# Designing a nanobody against a GNAT family N-acetyltransferase

The target is a GNAT family N-acetyltransferase from Burkholderiales, possibly a single domain of it. Its site combines strands, loops and helices near the N-terminus and further along the chain.

Target sequence: MALAGNGYGLLPVVEVAHQVLAAFDCGKPHLNAFLQESAQLHRERLGLTTVVFHRDVPERVVGYFTLSNDALPLTTSEVGELGLQDSVQLSAYPAVKLGRLAVTSDLQGCGVGKQVIGLVHGEILDSTSLSAARLVIVDADNEQRVVQFYERMGYRRSLWAERKAQTSGPRKAVTQQTVKMARDILAP

Starting nanobody: EVQLVESGGGLVQPGGSLRLSCTASGMSFSFLAMGWYRQAPGNQRELAATISSRGSTNYADSVKGRFTISRDKNTVYLQMNSLKPEDTAVYYCHLKLLSSTGKIVDYWGQGTQVTVSS

Predicted structure:
Amino acid sequence: MALAGNGYGLLPVVEVAHQVLAAFDCGKPHLNAFLQESAQLHRERLGLTTVVFHRDVPERVVGYFTLSNDALPLTTSEVGELGLQDSVQLSAYPAVKLGRLAVTSDLQGCGVGKQVIGLVHGEILDSTSLSAARLVIVDADNEQRVVQFYERMGYRRSLWAERKAQTSGPRKAVTQQTVKMARDILAP
Amino acid sequence: EVQLVESGGGLVQPGGSLRLSCTASGMSFSFLAMGWYRQAPGNQRELAATISSRGSTNYADSVKGRFTISRDKNTVYLQMNSLKPEDTAVYYCHLKLLSSTGKIVDYWGQGTQVTVSS
Repeated sequence: MALAGNGYGLLPVVEVAHQVLAAFDCGKPHLNAFLQESAQLHRERLGLTTVVFHRDVPERVVGYFTLSNDALPLTTSEVGELGLQDSVQLSAYPAVKLGRLAVTSDLQGCGVGKQVIGLVHGEILDSTSLSAARLVIVDADNEQRVVQFYERMGYRRSLWAERKAQTSGPRKAVTQQTVKMARDILAP
Repeated sequence: EVQLVESGGGLVQPGGSLRLSCTASGMSFSFLAMGWYRQAPGNQRELAATISSRGSTNYADSVKGRFTISRDKNTVYLQMNSLKPEDTAVYYCHLKLLSSTGKIVDYWGQGTQVTVSS
């Protein structure tokens, strides 16, 4: 089922009726539960959750995403890819973390995830906040399909984070459940 | 309860200007779009100008270059310059919201008369 790109609407989770939140099912119980817990985190400014609706799926949550401020150290080569190697040196670069992203189960595999990511990037670029963010970061599930989804959306694996994980002790491949990825918000 | 309070209509000579305003109250959430539609006697209500919550504007061809829509929080303004007799109509404030259950809901003001006549 393809959804028209101009049919989406967004609400902060705190403005959404509880029964609509309670009905959400993305197929992963912890993400379903997180949505129901997220109003408190939103009010406490520990993660702002936005709920996604569409005109062709009335009165049902299509998906949601959660944003917070973060920062990411970069390797010298990563700084170079931003064009900053000769001008700006920071210990960590300002970012927005996409902490959660979920799509209702019956709309998965229909391109809705790509559309929701577009809404995320739009929200970040349209923000009038007093703080800056150059990067969007995600801790993607360590599955080829998920990593490739973010790569198609312009995200790349964080080389800094991979190097940090390799130096933290025993081989992390067995315990690595997520892959840190980042995108330059200014990239086309 | 959502309420729209309109002001700024009236009688003006051709070539004159008016500024309409509309304030939305009774809600604490962002709108999808606000703006004005207008209706002359015997005609259907038609778009004059809208502005989205992101600042994107849309104008009817008949008013482009003469009307300017702008927004400050929950108040939207329509600056109408170089008014013509053809602009005579009742101007209705329009608000498009996403309800707490995810339904798109339209609200309309009571209307304000704009008359362009010598």

All structures and effects on binding here are computed, not measured. Numbering is sequential along each chain, not an antibody scheme.

Initially, the binder's CDR3 lays L98 against target G9, L10, L11 and F53, T101 against V20, and I104 against R55. In CDR2, binder R54 forms salt bridges with target E123 and D126. Each variant is compared with the template, the best design so far.

## Variant 1

Problem: How would R to Y at position 54 and L to I at position 98 change the binder's engagement with the target?

Solution: Predicted engagement weakens. The mutations remove the charge that pairs with target E123 and D126 and reshape the side chain lying on L10 and L11. No reliable pose emerges to show which matters.

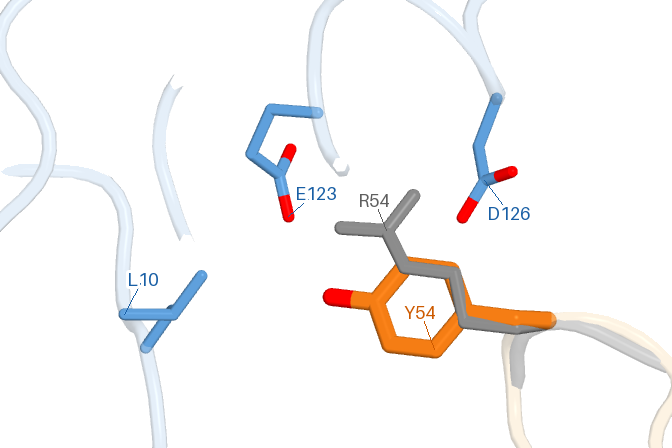
R to Y at position 54, overlaid on the template's pose near target L10, E123 and D126, with old side chains gray, new ones orange and target residues blue. In every panel, a dashed line is a polar contact in that particular model; the text follows the consensus of the predictions, so the two can differ.

## Variant 2

Problem: Suppose R to Y at position 54 and S to A at position 100 are introduced. What happens to binding?

Solution: It is predicted to weaken, and the placement is uncertain. Binder S100 hydrogen-bonds to target A17 backbone to backbone, which alanine could also do, so the lost R54 salt bridges are a plausible cost here.

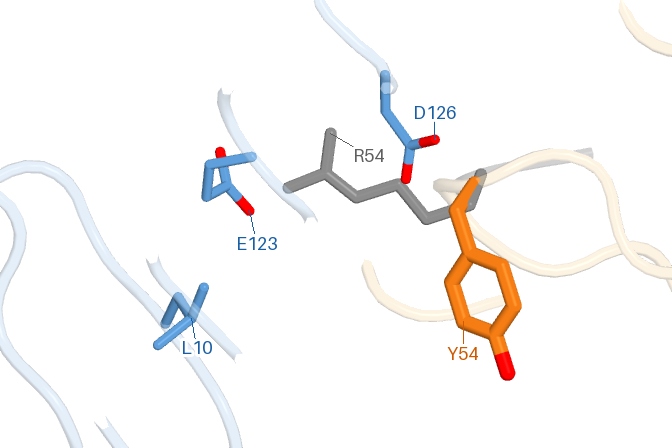
R to Y at position 54, overlaid on the template's pose near target L10, E123 and D126.

## Variant 3

Problem: How would you characterise the impact of F to Y at position 29 and K to Y at position 103 on the bound state?

Solution: The modelled complex is destabilised, with no dependable pose. Binder F29, in CDR1, only grazes target E15, and K103 grazes E59. Such faint contacts do not explain the decline.

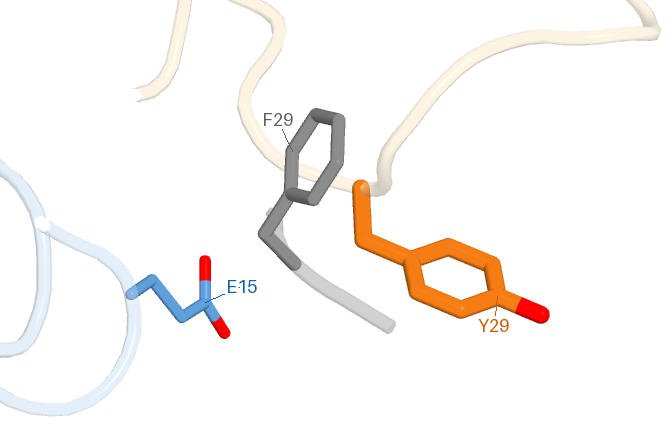
F to Y at position 29, with target E15.

## Variant 4

Problem: How does a variant with L to Y at position 98 and G to D at position 102 fare against the template?

Solution: It fares far worse in the prediction and cannot be placed reliably. Tyrosine may be too bulky for leucine's spot on target G9 to L11, while aspartate brings negative charge near target E59.

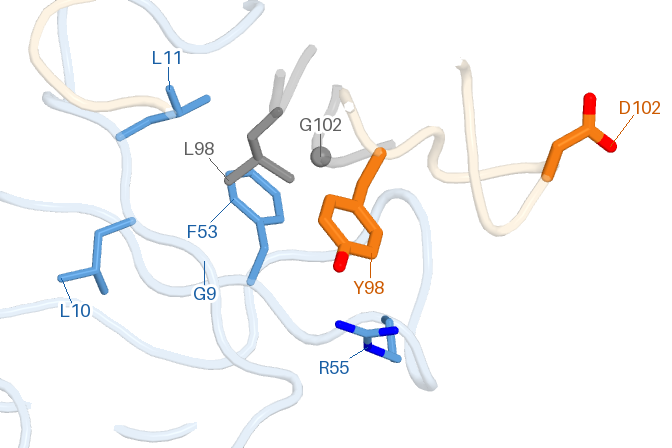
L to Y at position 98 and G to D at position 102, overlaid on the template's pose near target G9, L10, L11, F53 and R55.

## Variant 5

Problem: A colleague asks whether L to P at position 98 with G to Y at position 102 helps or harms binding. Your opinion?

Solution: Predicted binding is poorer, and the pose is doubtful. Proline restricts the backbone, and tyrosine replaces a flexible glycine beside target F53 and E59. Either could distort CDR3.

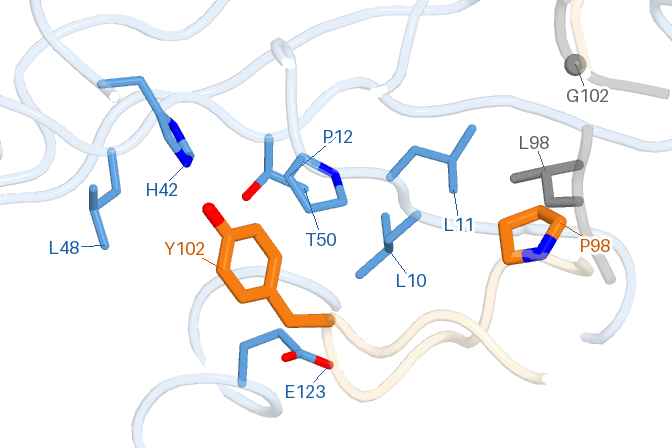
L to P at position 98 and G to Y at position 102, with target residues including L10, L11 and P12.

## Variant 6

Problem: How would S to M at position 100 and T to W at position 101 change engagement?

Solution: Predicted engagement weakens sharply, leaving no trustworthy pose. The small original residues sit against target A17 and V20, where larger side chains may not fit.

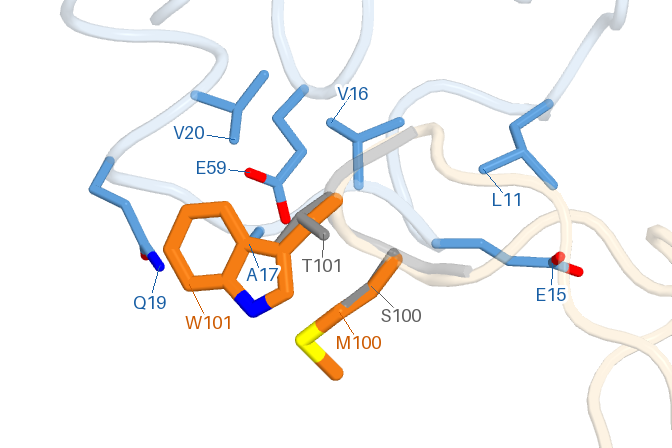
S to M at position 100 and T to W at position 101, overlaid on the template's pose near target A17, Q19 and V20.

## Variant 7

Problem: Suppose T to Y at position 101 and G to H at position 102 are introduced. What happens to binding?

Solution: It is expected to weaken greatly. The placement is unreliable, but rings replacing the threonine on target V20 and the glycine beside F53 could crowd the loop tip.

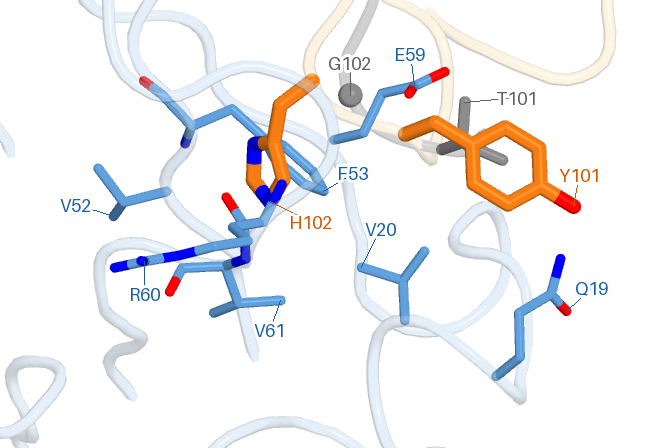
T to Y at position 101 and G to H at position 102, overlaid on the template's pose near target V20, F53 and E59.

## Variant 8

Problem: What impact do S to I at position 100 and K to R at position 103 have on the bound state?

Solution: The computed complex is destabilised and its pose uncertain. Arginine preserves the positive charge near target E59, so suspicion falls on isoleucine, whose branching might hinder the backbone bond to A17.

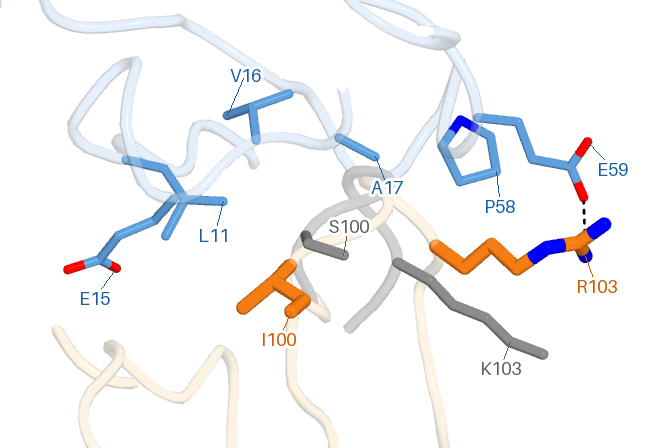
S to I at position 100 and K to R at position 103, with target V16, A17 and E59.

## Variant 9

Problem: How does a variant with S to I at position 28 and K to E at position 96 fare?

Solution: It fares far better in the prediction and becomes the template. Binder K96 has no steady contact, whereas E96 forms a salt bridge with target R55. Binder G102 also gains a backbone hydrogen bond with target E59. Position 28 makes no lasting contact before or after, so the charge reversal is the likelier cause, though it is not tested alone.

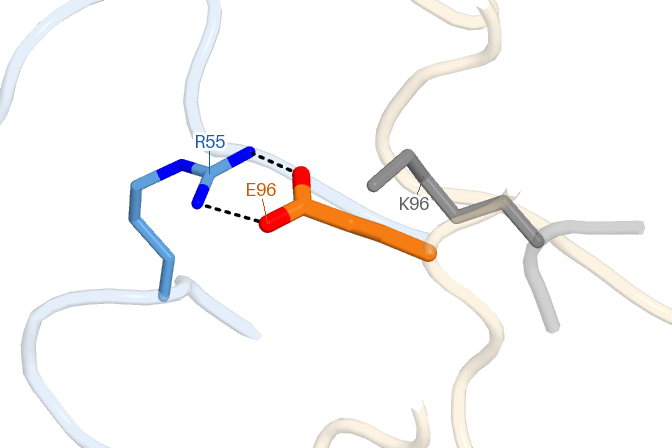
K to E at position 96, with target R55.

## Variant 10

Problem: Your colleague wonders whether R to Y at position 54 with G to T at position 102 binds more tightly or more poorly. Which is it?

Solution: Much more poorly, the prediction says. Binder Y54 gives up the salt bridge to target E123, but keeps L119, rests on N6 and Y8, and hydrogen-bonds to the Y8 backbone. Binder T102 touches target F53 and bonds to the R60 backbone instead of E59, and binder K103 loses its packing on E59. The new contacts apparently fail to repay these losses.

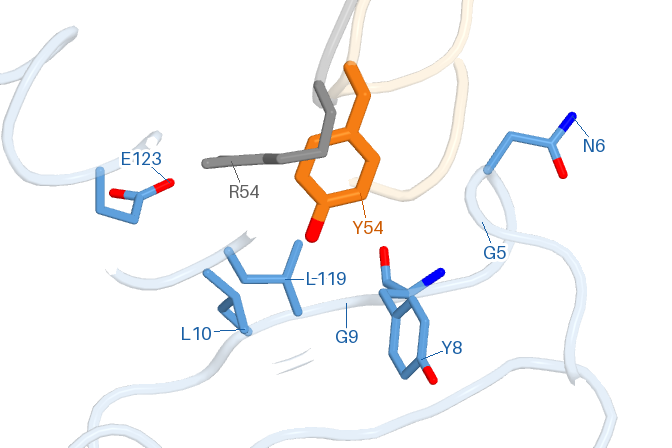
R to Y at position 54, with target N6, Y8, L119 and E123.

## Variant 11

Problem: How would S to I at position 30 and S to H at position 53 change engagement?

Solution: Predicted engagement weakens. Binder S30 hydrogen-bonds to the backbone of target L10, which isoleucine, lacking a hydroxyl, merely brushes. Binder position 53 swaps a faint contact with target Y8 for one with E123. The lost bond seems the likelier cost.

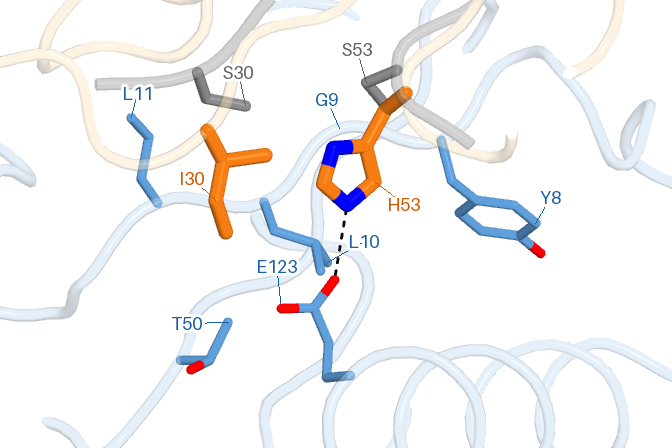
S to I at position 30 and S to H at position 53, with target Y8, L10 and E123.

## Variant 12

Problem: Suppose R to S at position 54 and E to R at position 96 are introduced. What happens to binding?

Solution: Predicted binding weakens greatly, with no reliable pose. Serine is probably too short to reach target L119 or E123, and arginine at position 96 would repel target R55.

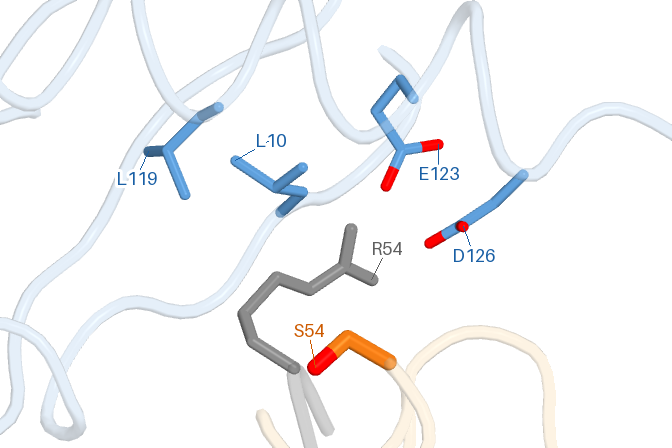
R to S at position 54, with target L119, E123 and D126.

## Variant 13

Problem: What impact do S to R at position 52 and T to K at position 101 have on the bound state?

Solution: The modelled complex is destabilised, and the binder adopts a different pose. Position 52 leaves target N6, and its arginine pairs with E81, bonds to the R157 backbone and lies against L159 and the like-charged R156. Binder K101 loses threonine's contact with target V20. The new salt bridge does not appear to compensate.

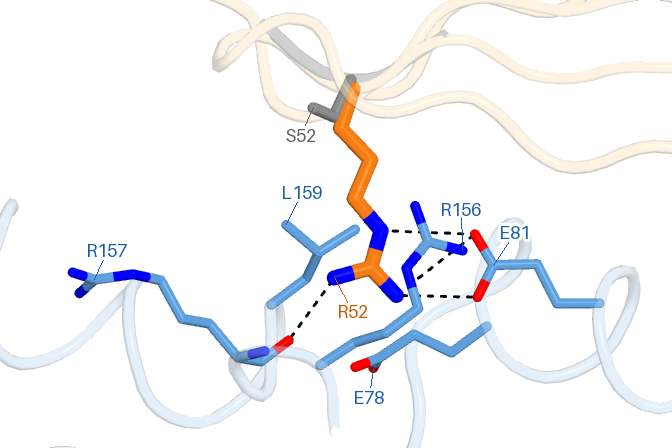
S to R at position 52, with the template overlaid on the new pose near target E81, R156, R157 and L159.

## Variant 14

Problem: How does a variant with L to Y at position 32 and L to I at position 98 fare?

Solution: It fares better in the prediction and becomes the template. In CDR1, L32 rests on target R55, while Y32 spreads across Y8, G9, F53, H54 and R55. Binder I98 keeps target G9 but loses L11 and F53, and the bond from binder G102 to target E59 disappears. The ring's broad coverage plausibly outweighs these losses, although neither mutation is isolated.

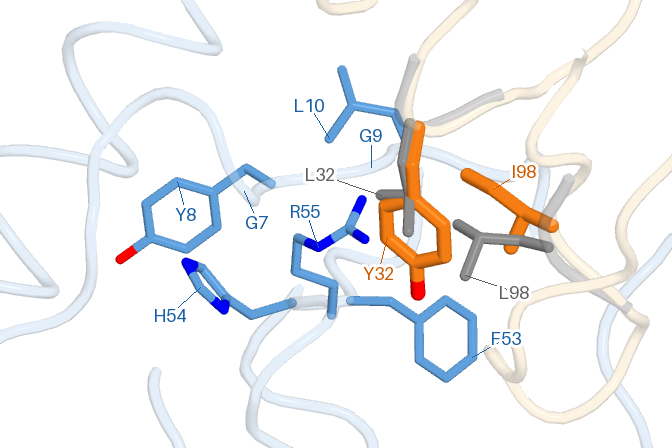
L to Y at position 32 and L to I at position 98, with target Y8, G9, F53, H54 and R55.

## Variant 15

Problem: Your colleague asks whether S to T at position 52 with R to Y at position 54 helps or harms binding. Your view?

Solution: Predicted binding is stronger, and this becomes the template. Binder T52 stays on target N6. Binder Y54 trades the E123 salt bridge for hydrogen bonds to the backbone of target G5 and Y8, and nestles against Y8 and L119. Binder S30 gains contact with target L11, and I98 with L10. Tyrosine at position 54 also features in variants 1, 2 and 10, so its value probably depends on the accompanying mutations.

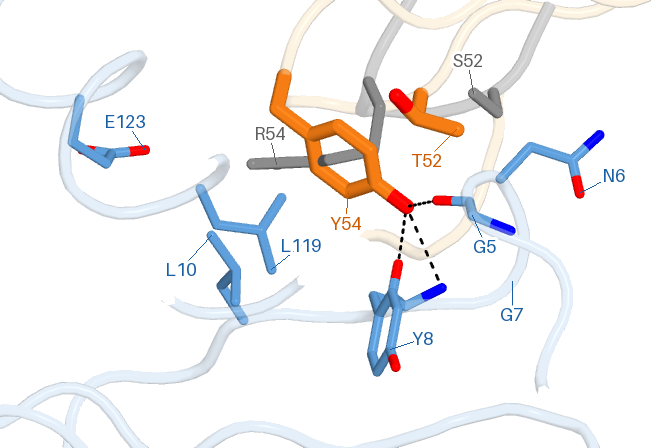
S to T at position 52 and R to Y at position 54, with target G5, N6, Y8 and L119.

## Variant 16

Problem: How would S to A at position 56 and N to E at position 58 change engagement?

Solution: Predicted engagement is about the same, so the template stays. Both original residues skim target N6. Alanine now rests on it and glutamate hydrogen-bonds to it, without evident benefit.

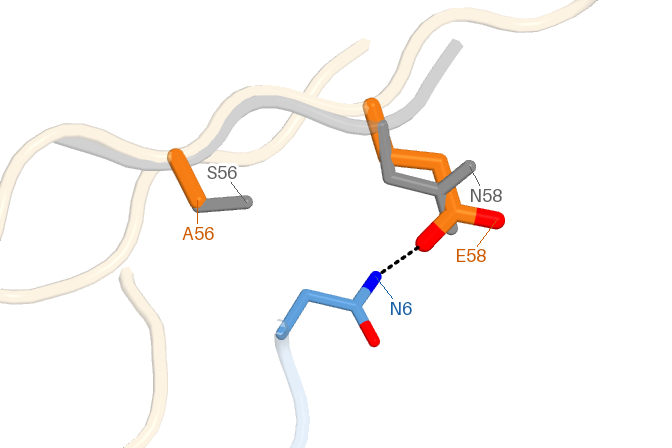
S to A at position 56 and N to E at position 58, with target N6.

## Variant 17

Problem: Suppose S to T at position 56 and K to R at position 103 are introduced. What happens to binding?

Solution: Little change is predicted, and the template stays. Threonine makes closer contact with target N6, while arginine reproduces lysine's packing and salt bridge with target E59.

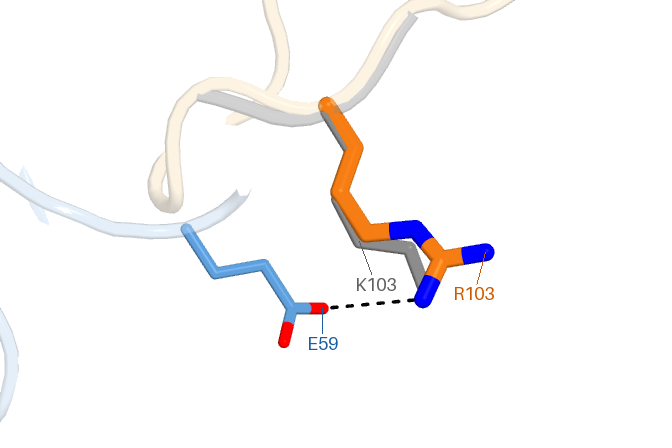
K to R at position 103, with target E59.

## What this target wants

Variant 15 is the best design, with a confidently modelled interface and far better predicted binding than the start. It carries I28, Y32, T52, Y54, E96 and I98.

Final sequence: EVQLVESGGGLVQPGGSLRLSCTASGMIFSFYAMGWYRQAPGNQRELAATITSYGSTNYADSVKGRFTISRDKNTVYLQMNSLKPEDTAVYYCHLELISSTGKIVDYWGQGTQVTVSS

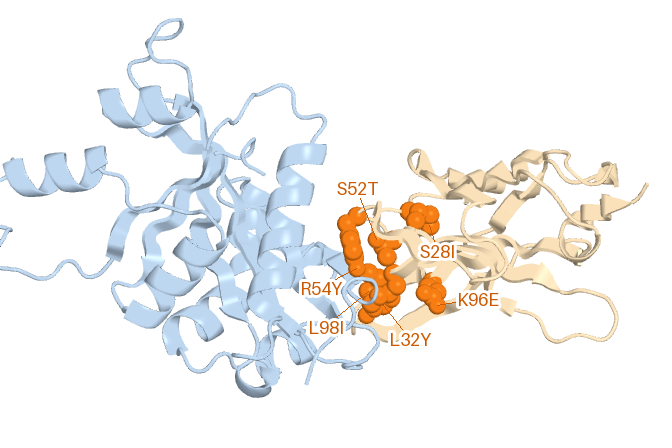
The final complex, with the target pale blue, the binder pale orange and side chains that differ from the start as orange spheres.

Since mutations come in pairs, individual preferences are inferences. The predictions favor an acid at binder position 96 facing target R55, with I104 alongside, and a tyrosine at 32 covering target Y8, G9 and F53 to R55. They also favor serine at 30 for the target's L10 backbone, an aliphatic residue at 98 on G9 to L11, and lysine or arginine at 103 for E59. With Y32, I98 and T52 present, tyrosine at 54 suits target G5, Y8 and L119.

At the CDR3 tip, the predictions favor keeping small S100, T101 and G102 near target A17, V20 and E59. They argue against bulk there, positive charge at binder position 96, and tyrosine or proline at 98.